# Tuning a minibinder against a Sporichthya Dabb family protein

The target was a Dabb family protein from Sporichthya.

Target sequence: MSGFRHVVMFRWQPEATAEQREAAISALGRLKEEVADLGRLSVGLDAGLAEGNADVVVVGDFPNSEAYLAYQSDPRHTKVVTEYLRPIIAERVALQYEL

Starting binder sequence: SEEQRERDRAELAMLEFQAEQVRQQMRALRKQLKQAEKEGGEGGEARAAALKAQIAQLAAIQLKLSVKIVELEIRLGIPLA

Predicted structure:
């Protein structure tokens, strides 16, 4: 079975508070459950072992690129991005590839 | 069209600049808020309340900018999260 993987890493803005960061991670955890019909999300926090690392990684495994694109535009996903992430992220790097 | 994508990228850049300005203002106000809270007393409490109100107003602007930014990112096919 072929699959499709999306990976995004991001850093918090310096002014992001602990409360804001925690709320964002909780929202991503809820999103993981809500979009299980589209794919499987995994959220990881940097372990703090090196300087210069990103702060968070989201990995999404989908059946195919169409499922990823559906997730990308899904209101449940875009609401989390708009309300919890976009205001407090500094940068992000992403890629998608076929498995 | 290519021309529309260029306009969208330019607008996105402008909105991101505005969002950075808002973040810088909020950072400065939060620093002042910590100082007012350490100071305490009726004067410190009054300054803290005013600063909290200003931060809340900027947070509302930040959210409005985020809505516009995400709409453009979706149109441009930029990965979100």
């Amino acid at each position: 079975m072929s699959g499709f993987r999306h990976v995004v890493m991001f850093r918090w803005q310096p002014e992001a508070t602990a409360e804001q960061r925690e709320a964002a991670i909780s929202a991503l955890g809820r999103l993981k459950e809500e979009v299980a019909d589209l794919g499987r999300l995994s959220v990881g926090l940097d372990a703090g072992l090196a300087e210069g690392n990103a702060d968070v990684v989201v990995v999404g495994d989908f059946p195919n690129s169409e499922a990823y694109l559906a997730y990308q535009s899904d209101p449940r996903h875009t609401k989390v991005v708009t309300e919890y992430l976009r205001p407090i992220i500094a940068e992000r790097v992403a890629l998608q590839y076929e498995l | 069209s290519e021309e529309q994508r260029e306009r969208d990228r330019a607008e996105l850049a402008m909105l991101e600049f505005q969002a950075e300005q808002v973040r810088q203002q909020m950072r400065a106000l939060r620093k002042q808020l910590k100082q007012a809270e350490k100071e305490g007393g009726e004067g410190g409490e009054a300054r803290a309340a005013a600063l909290k109100a200003q931060i809340a107003q900027l947070a509302a602007i930040q959210l409005k900018l985020s809505v516009k930014i995400v709409e453009l990112e979706i149109r441009l096919g930029i990965p979100l999260a």

Every structure and effect on binding described here came from computation, not experiment.

## 1. Valine 70 to glutamine

With valine 70 swapped to glutamine, the binder was predicted to bind far more weakly than the starting design, which remained the running best. Val70, on the binder's second helix, had rested against the target's Thr82 and Arg86. The variant could not be placed on the target with confidence, so there were no new contacts to inspect. My inference is that this spot suited a compact, nonpolar side chain and had trouble accommodating a longer amide in need of hydrogen-bond partners.

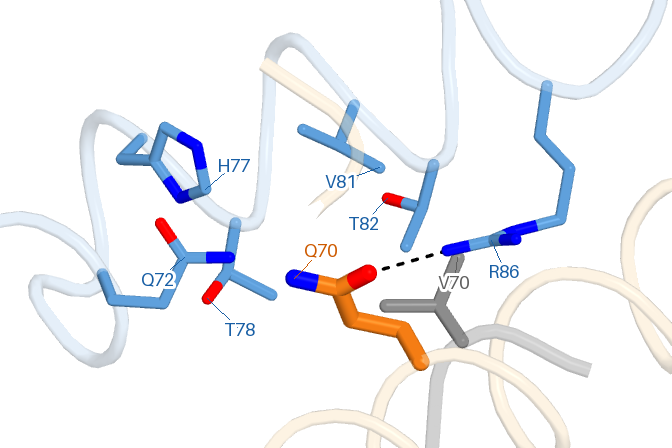
Valine 70 to glutamine, with the old side chain in gray, the new one in orange and target residues, including Thr78, Val81, Thr82 and Arg86, in blue. Dashes in these pictures mark polar contacts in a single prediction; some don't hold up in repeat predictions, and the text doesn't count them.

## 2. Serine 66 to proline

Changing serine 66 to proline would probably compromise binding, according to the prediction, and the swap was dropped. From the second helix, Ser66 had hydrogen-bonded to the backbone of the target's Thr82 and leaned on its Pro87. Proline kept the Pro87 contact but had no hydroxyl for the bond. The binder's Gln62 also came away from Pro87, and its Leu63 from the target's Glu83, perhaps because proline, lacking a backbone NH, distorted the preceding helical turn.

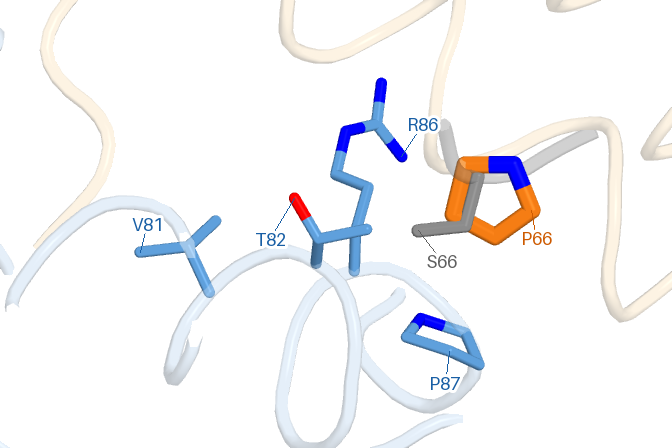
Serine 66 to proline, shown with the target's Val81, Thr82, Arg86 and Pro87.

## 3. Leucine 63 to valine

Predicted affinity for leucine 63 to valine declined from the running best, so leucine stayed. Leu63, also on the second helix, had reached the target's Glu83, whereas the shorter valine only grazed Thr82. The binder's Ser66 gained a contact with the target's Arg86 but lost its hydrogen bond to the Thr82 backbone. Leucine's length may have helped seat the helix where that bond could form.

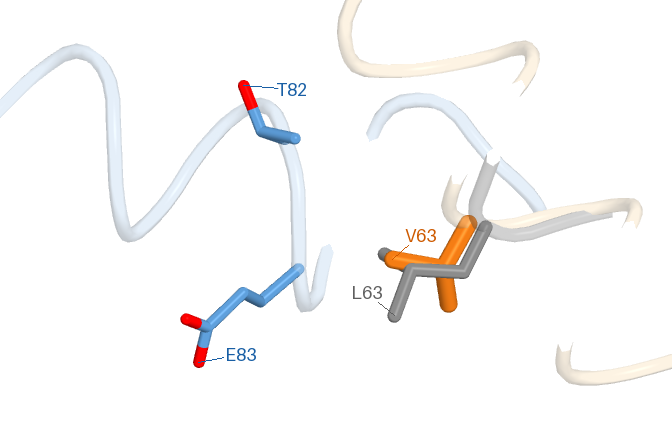
Leucine 63 to valine, beside the target's Thr82 and Glu83.

## 4. Isoleucine 69 to glutamine

Carrying isoleucine 69 to glutamine, the binder formed a stronger modelled interaction, and this variant became the running best. Both side chains lay against the target's Arg86 from the second helix. Nearby, the binder's Ser66 added packing against the target's Thr82 and Arg86, while its Glu20 came close to the like-charged Glu15 of the target, a cost that was apparently affordable.

A polar amide may be a better neighbor for arginine than a branched hydrocarbon, and the closer seating of Ser66 may have helped. Gln69 made no new hydrogen bond to the target, however, so both readings are tentative.

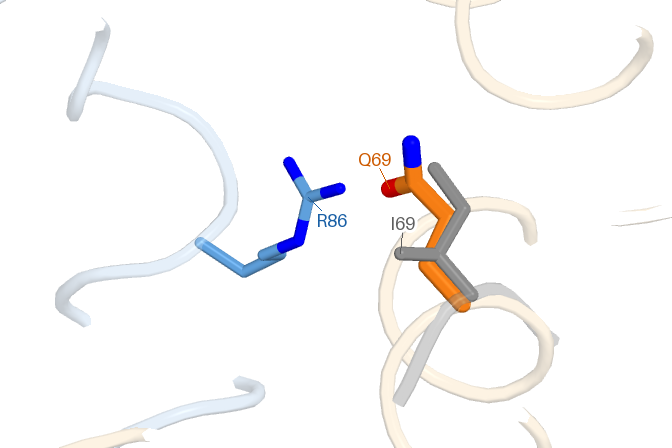
Isoleucine 69 to glutamine, with the target's Arg86.

## 5. Glutamate 16 to glutamine

If glutamate 16 were changed to glutamine in the design now carrying Gln69, binding was expected to suffer, and the swap was not kept. Glu16 had reached from the binder's first helix to form a salt bridge with the target's Arg86. Glutamine found no lasting partner on the target. Because the two side chains are almost the same size and shape, the comparison pointed to the negative charge as the useful feature.

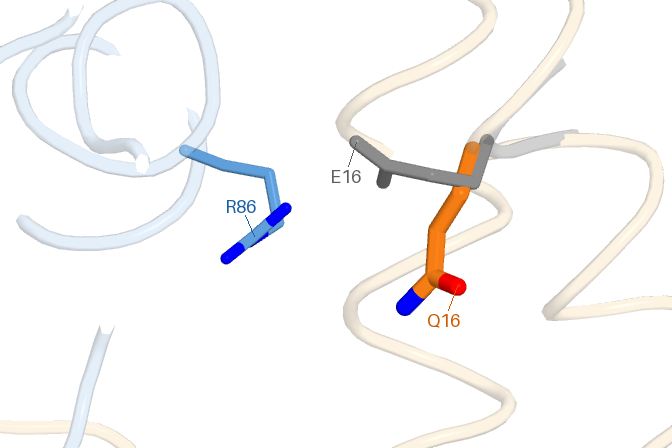
Glutamate 16 to glutamine, drawn with Arg86 of the target.

## 6. Glutamate 16 to tryptophan

Computed affinity fell far below the running best with glutamate 16 to tryptophan. The indole lay against the target's Arg86, but the salt bridge was gone. The binder's Ser66 also lost its hydrogen bond to the target's Thr82 backbone, and its Arg30 lost a contact with the target's Thr17.

In exchange, the binder's Val70 picked up the target's Thr78 and its Glu20 moved away from Glu15, which did not make up the deficit. The bulky ring probably shifted the binder as well as removing a charge pair.

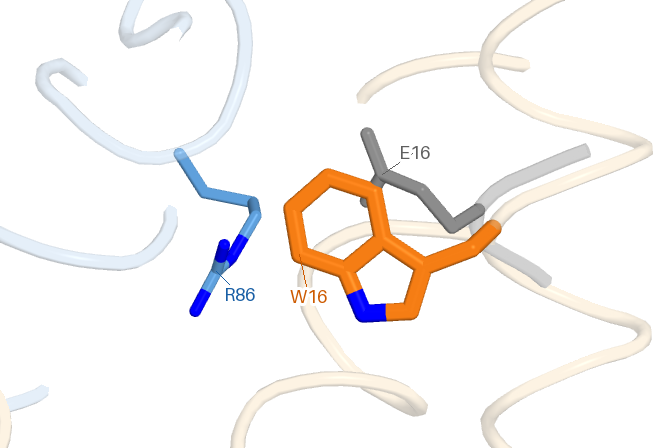
Glutamate 16 to tryptophan, alongside the target's Arg86.

## 7. Glutamate 16 to histidine

The binder bearing glutamate 16 to histidine made a weaker predicted interaction than the running best, and glutamate was retained. Histidine hydrogen-bonded to the target's Arg86 in place of the salt bridge. An imidazole is mostly uncharged at neutral pH, so I took this as further evidence that Arg86 favored an anion here and that a hydrogen bond alone was not enough.

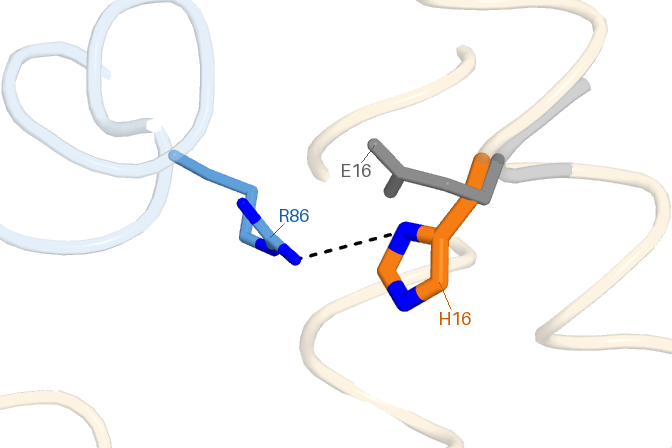
Glutamate 16 to histidine, shown with the target's Arg86.

## 8. Leucine 80 to isoleucine

Swapping leucine 80 to isoleucine was predicted to leave binding about the same, and the running best kept its leucine. Leu80, in the binder's C-terminal loop, had touched the target's His77 and Val81. Isoleucine held only Val81, and the backbone of the binder's Pro79 lost its hydrogen bond to the target's Arg92. An aliphatic side chain of equal size seemed adequate, though the contacts did not explain why those losses cost so little.

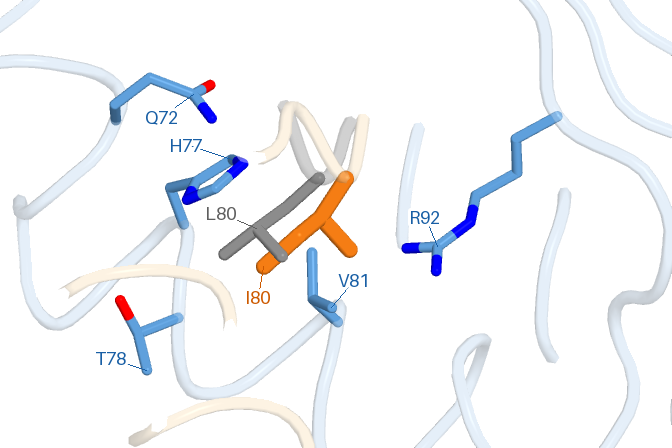
Leucine 80 to isoleucine, among the target's Gln72, His77, Thr78, Val81 and Arg92.

## 9. Serine 66 to tryptophan

For serine 66 to tryptophan, expected affinity dropped steeply from the running best, and serine stayed. Ser66 had been tucked among the target's Thr82, Arg86 and Pro87, hydrogen-bonded to the Thr82 backbone. No reliable bound arrangement emerged for the variant. Most likely an indole could not fit where the helix came so close to the target, and, like proline, it gave up the well-placed hydroxyl.

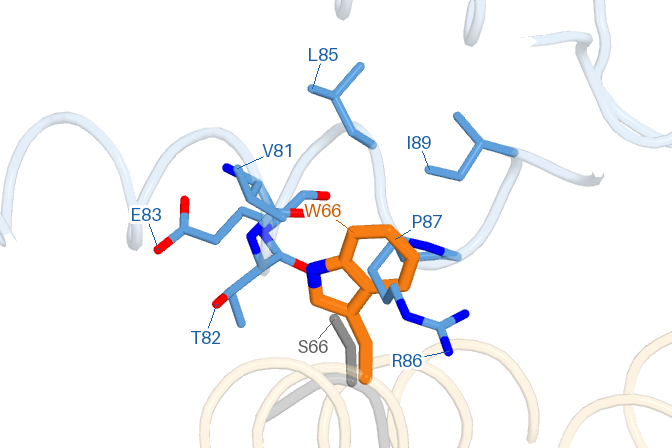
Serine 66 to tryptophan, with the variant laid onto the earlier design's pose and target residues including Thr82, Glu83, Arg86 and Pro87 drawn.

## 10. Leucine 80 to phenylalanine

With leucine 80 changed to phenylalanine, the modelled interaction was weaker than that of the running best, so the swap was set aside. The ring kept the target's Val81, left His77 and reached Leu85, Arg86, Ile89 and Arg92. Meanwhile the backbone of the binder's Ala81 lost its hydrogen bond to the target's His6. Touching more of the target did not amount to a better fit, possibly because the larger ring drew the tail out of its preferred position.

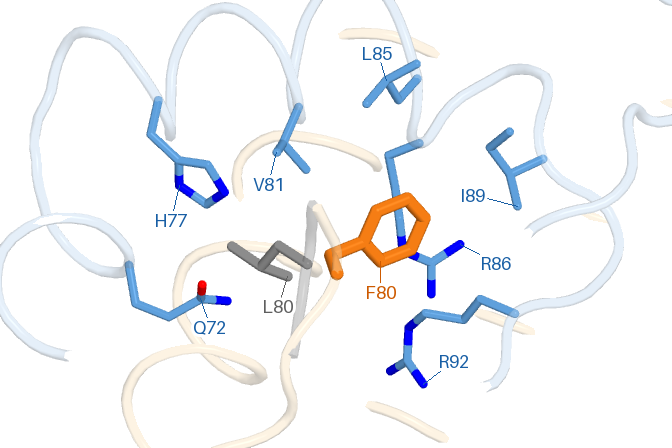
Leucine 80 to phenylalanine, with target residues including His77, Val81, Leu85, Arg86, Ile89 and Arg92.

## 11. Leucine 12 to histidine

If leucine 12 were swapped to histidine, binding was predicted to be badly compromised, and the running best stood. Either side chain, on the binder's first helix, only brushed the target's Arg86, so the direct contacts did not explain so large an effect. The losses lay elsewhere: the binder's Arg30 and Val67 parted from the target's Thr17 and Thr82, respectively, and its Ala81 no longer bonded to the target's His6. Leucine may have supported the binder's own packing, but that is conjecture.

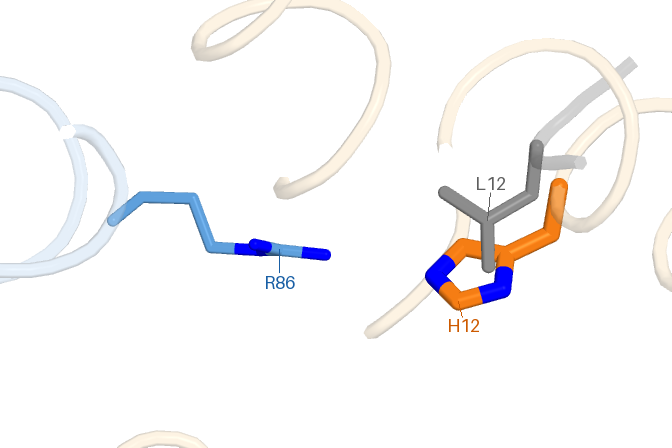
Leucine 12 to histidine, near the target's Arg86.

## 12. Proline 79 to leucine

The affinity prediction for proline 79 to leucine was a decline from the running best, and proline was kept. In the binder's terminal loop, Pro79 had sat against the target's Ala94 and made a backbone hydrogen bond to Arg92. Leucine did neither, merely skimming the target's Tyr68, Gln72 and Arg92. Proline's ring restricts the backbone, and here it plausibly held the tail in a shape suited to that bond.

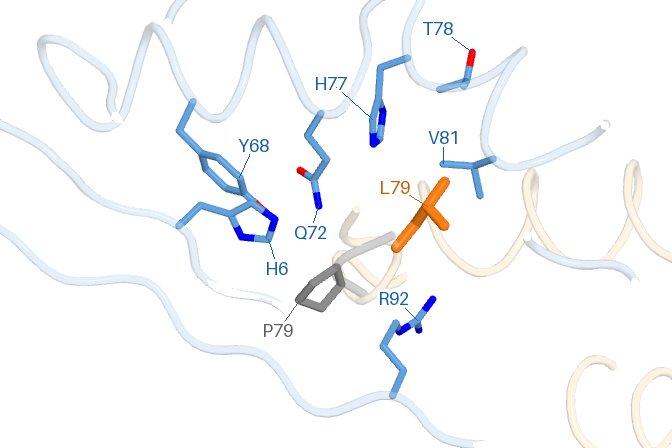
Proline 79 to leucine, with target residues including His6, Tyr68, Gln72 and Arg92.

## 13. Glutamine 69 to glutamate

Carrying glutamine 69 to glutamate, the binder roughly matched the running best in predicted binding, and Gln69 remained. Glutamate still lay against the target's Arg86 and now formed a salt bridge with it as well. That arginine already had acidic partners in the binder's Glu16 and Glu73, so the added attraction may have been offset by repulsion among the carboxylates or by the cost of shedding water.

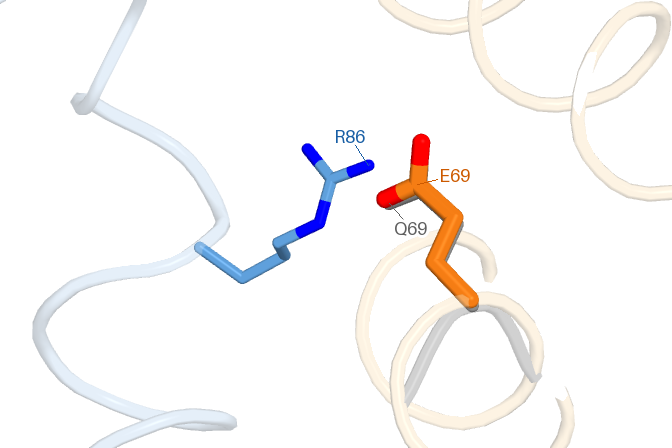
Glutamine 69 to glutamate, beside Arg86 of the target.

## 14. Glutamate 16 to aspartate

Changing glutamate 16 to aspartate would probably improve binding, by the calculation, and this variant, which also carried Gln69, became the running best. Aspartate preserved the salt bridge to the target's Arg86 with a side chain one methylene shorter. The pairing was the same, so the contacts alone did not account for the gain. The shorter acid may have met the arginine at a better angle or given up less freedom in doing so.

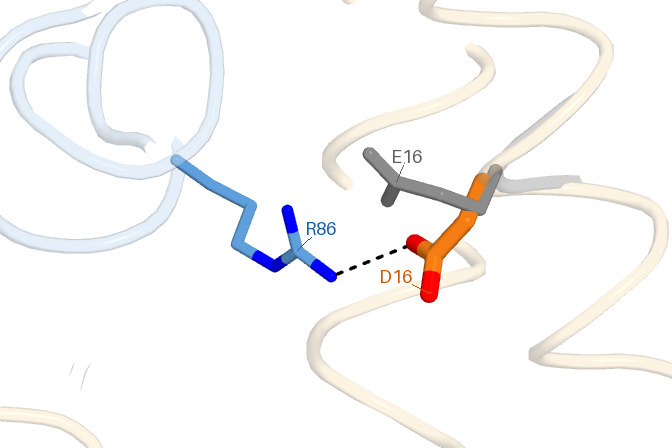
Glutamate 16 to aspartate, with the target's Arg86.

## 15. Arginine 23 to leucine

Modelled affinity with arginine 23 to leucine fell short of the running best, so arginine stayed. From the binder's first helix, both side chains lay against Gln13 and Glu15 in a target loop, and no lost contact explained the decline. Arg23 no longer made the salt bridge to Glu15 seen in the starting design, but its positive charge probably still suited this polar, acidic patch better than a hydrocarbon did.

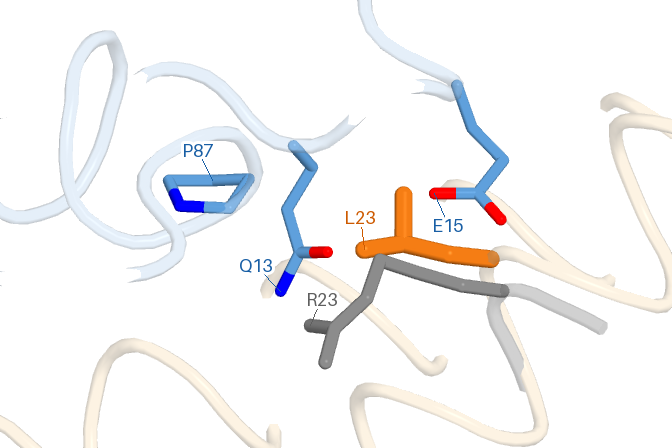
Arginine 23 to leucine, shown with the target's Gln13, Glu15 and Pro87.

## 16. Glutamine 69 to lysine

With glutamine 69 swapped to lysine, the computed interaction was far weaker than that of the running best, and the swap was discarded. Gln69 had rested on the target's Arg86, whereas the lysine variant gave no trustworthy placement. Repulsion between lysine and arginine is the natural inference, since the nonpolar, neutral polar and acidic residues at this position had all allowed the binder to dock.

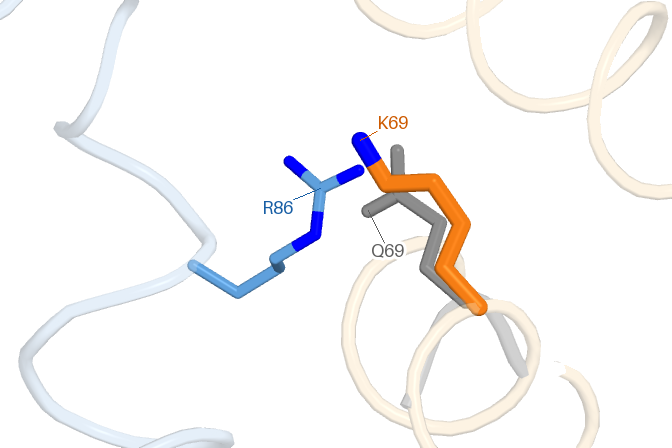
Glutamine 69 to lysine, drawn with the target's Arg86.

## The final design and what the target favors

The best design overall carried isoleucine 69 to glutamine and glutamate 16 to aspartate, and it was predicted to bind far better than the start, with a confidently modelled interface.

Final binder sequence: SEEQRERDRAELAMLDFQAEQVRQQMRALRKQLKQAEKEGGEGGEARAAALKAQIAQLAAIQLKLSVKQVELEIRLGIPLA

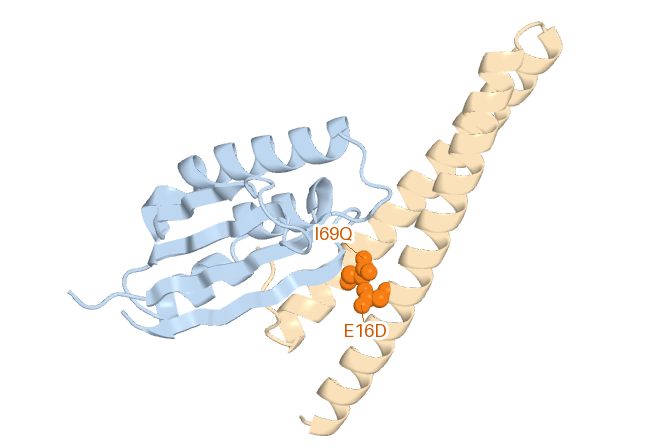
The whole final complex, with the target in pale blue, the binder in pale orange and the side chains that differ from the start as orange spheres.

The predictions favored a binder organized around the target's Arg86. Binder position 16 needed an acid to pair with it, aspartate in preference to glutamate, while position 69 did best with glutamine or glutamate. The binder's Glu73 formed salt bridges to the target's Arg86 and Arg92, although it was never varied.

Along the target's stretch from Thr82 to Pro87, the models preferred a closely seated second helix, with leucine's reach at 63, a small hydrogen-bonding serine at 66 and a compact, nonpolar valine at 70. On the first helix they favored keeping Leu12, despite its slight contact, and Arg23, which faced the target's Glu15 alongside the untested Arg27. The binder's tail, held largely by backbone hydrogen bonds, was best served by proline at 79 and by leucine or isoleucine at 80 against the target's Val81.

By the same predictions, the changes to avoid were losing the negative charge at 16, placing a positive one at 69, putting proline or bulk at 66, shortening 63, introducing a polar residue at 12 or 70, substituting leucine at 23 or 79, and enlarging 80 to an aromatic ring.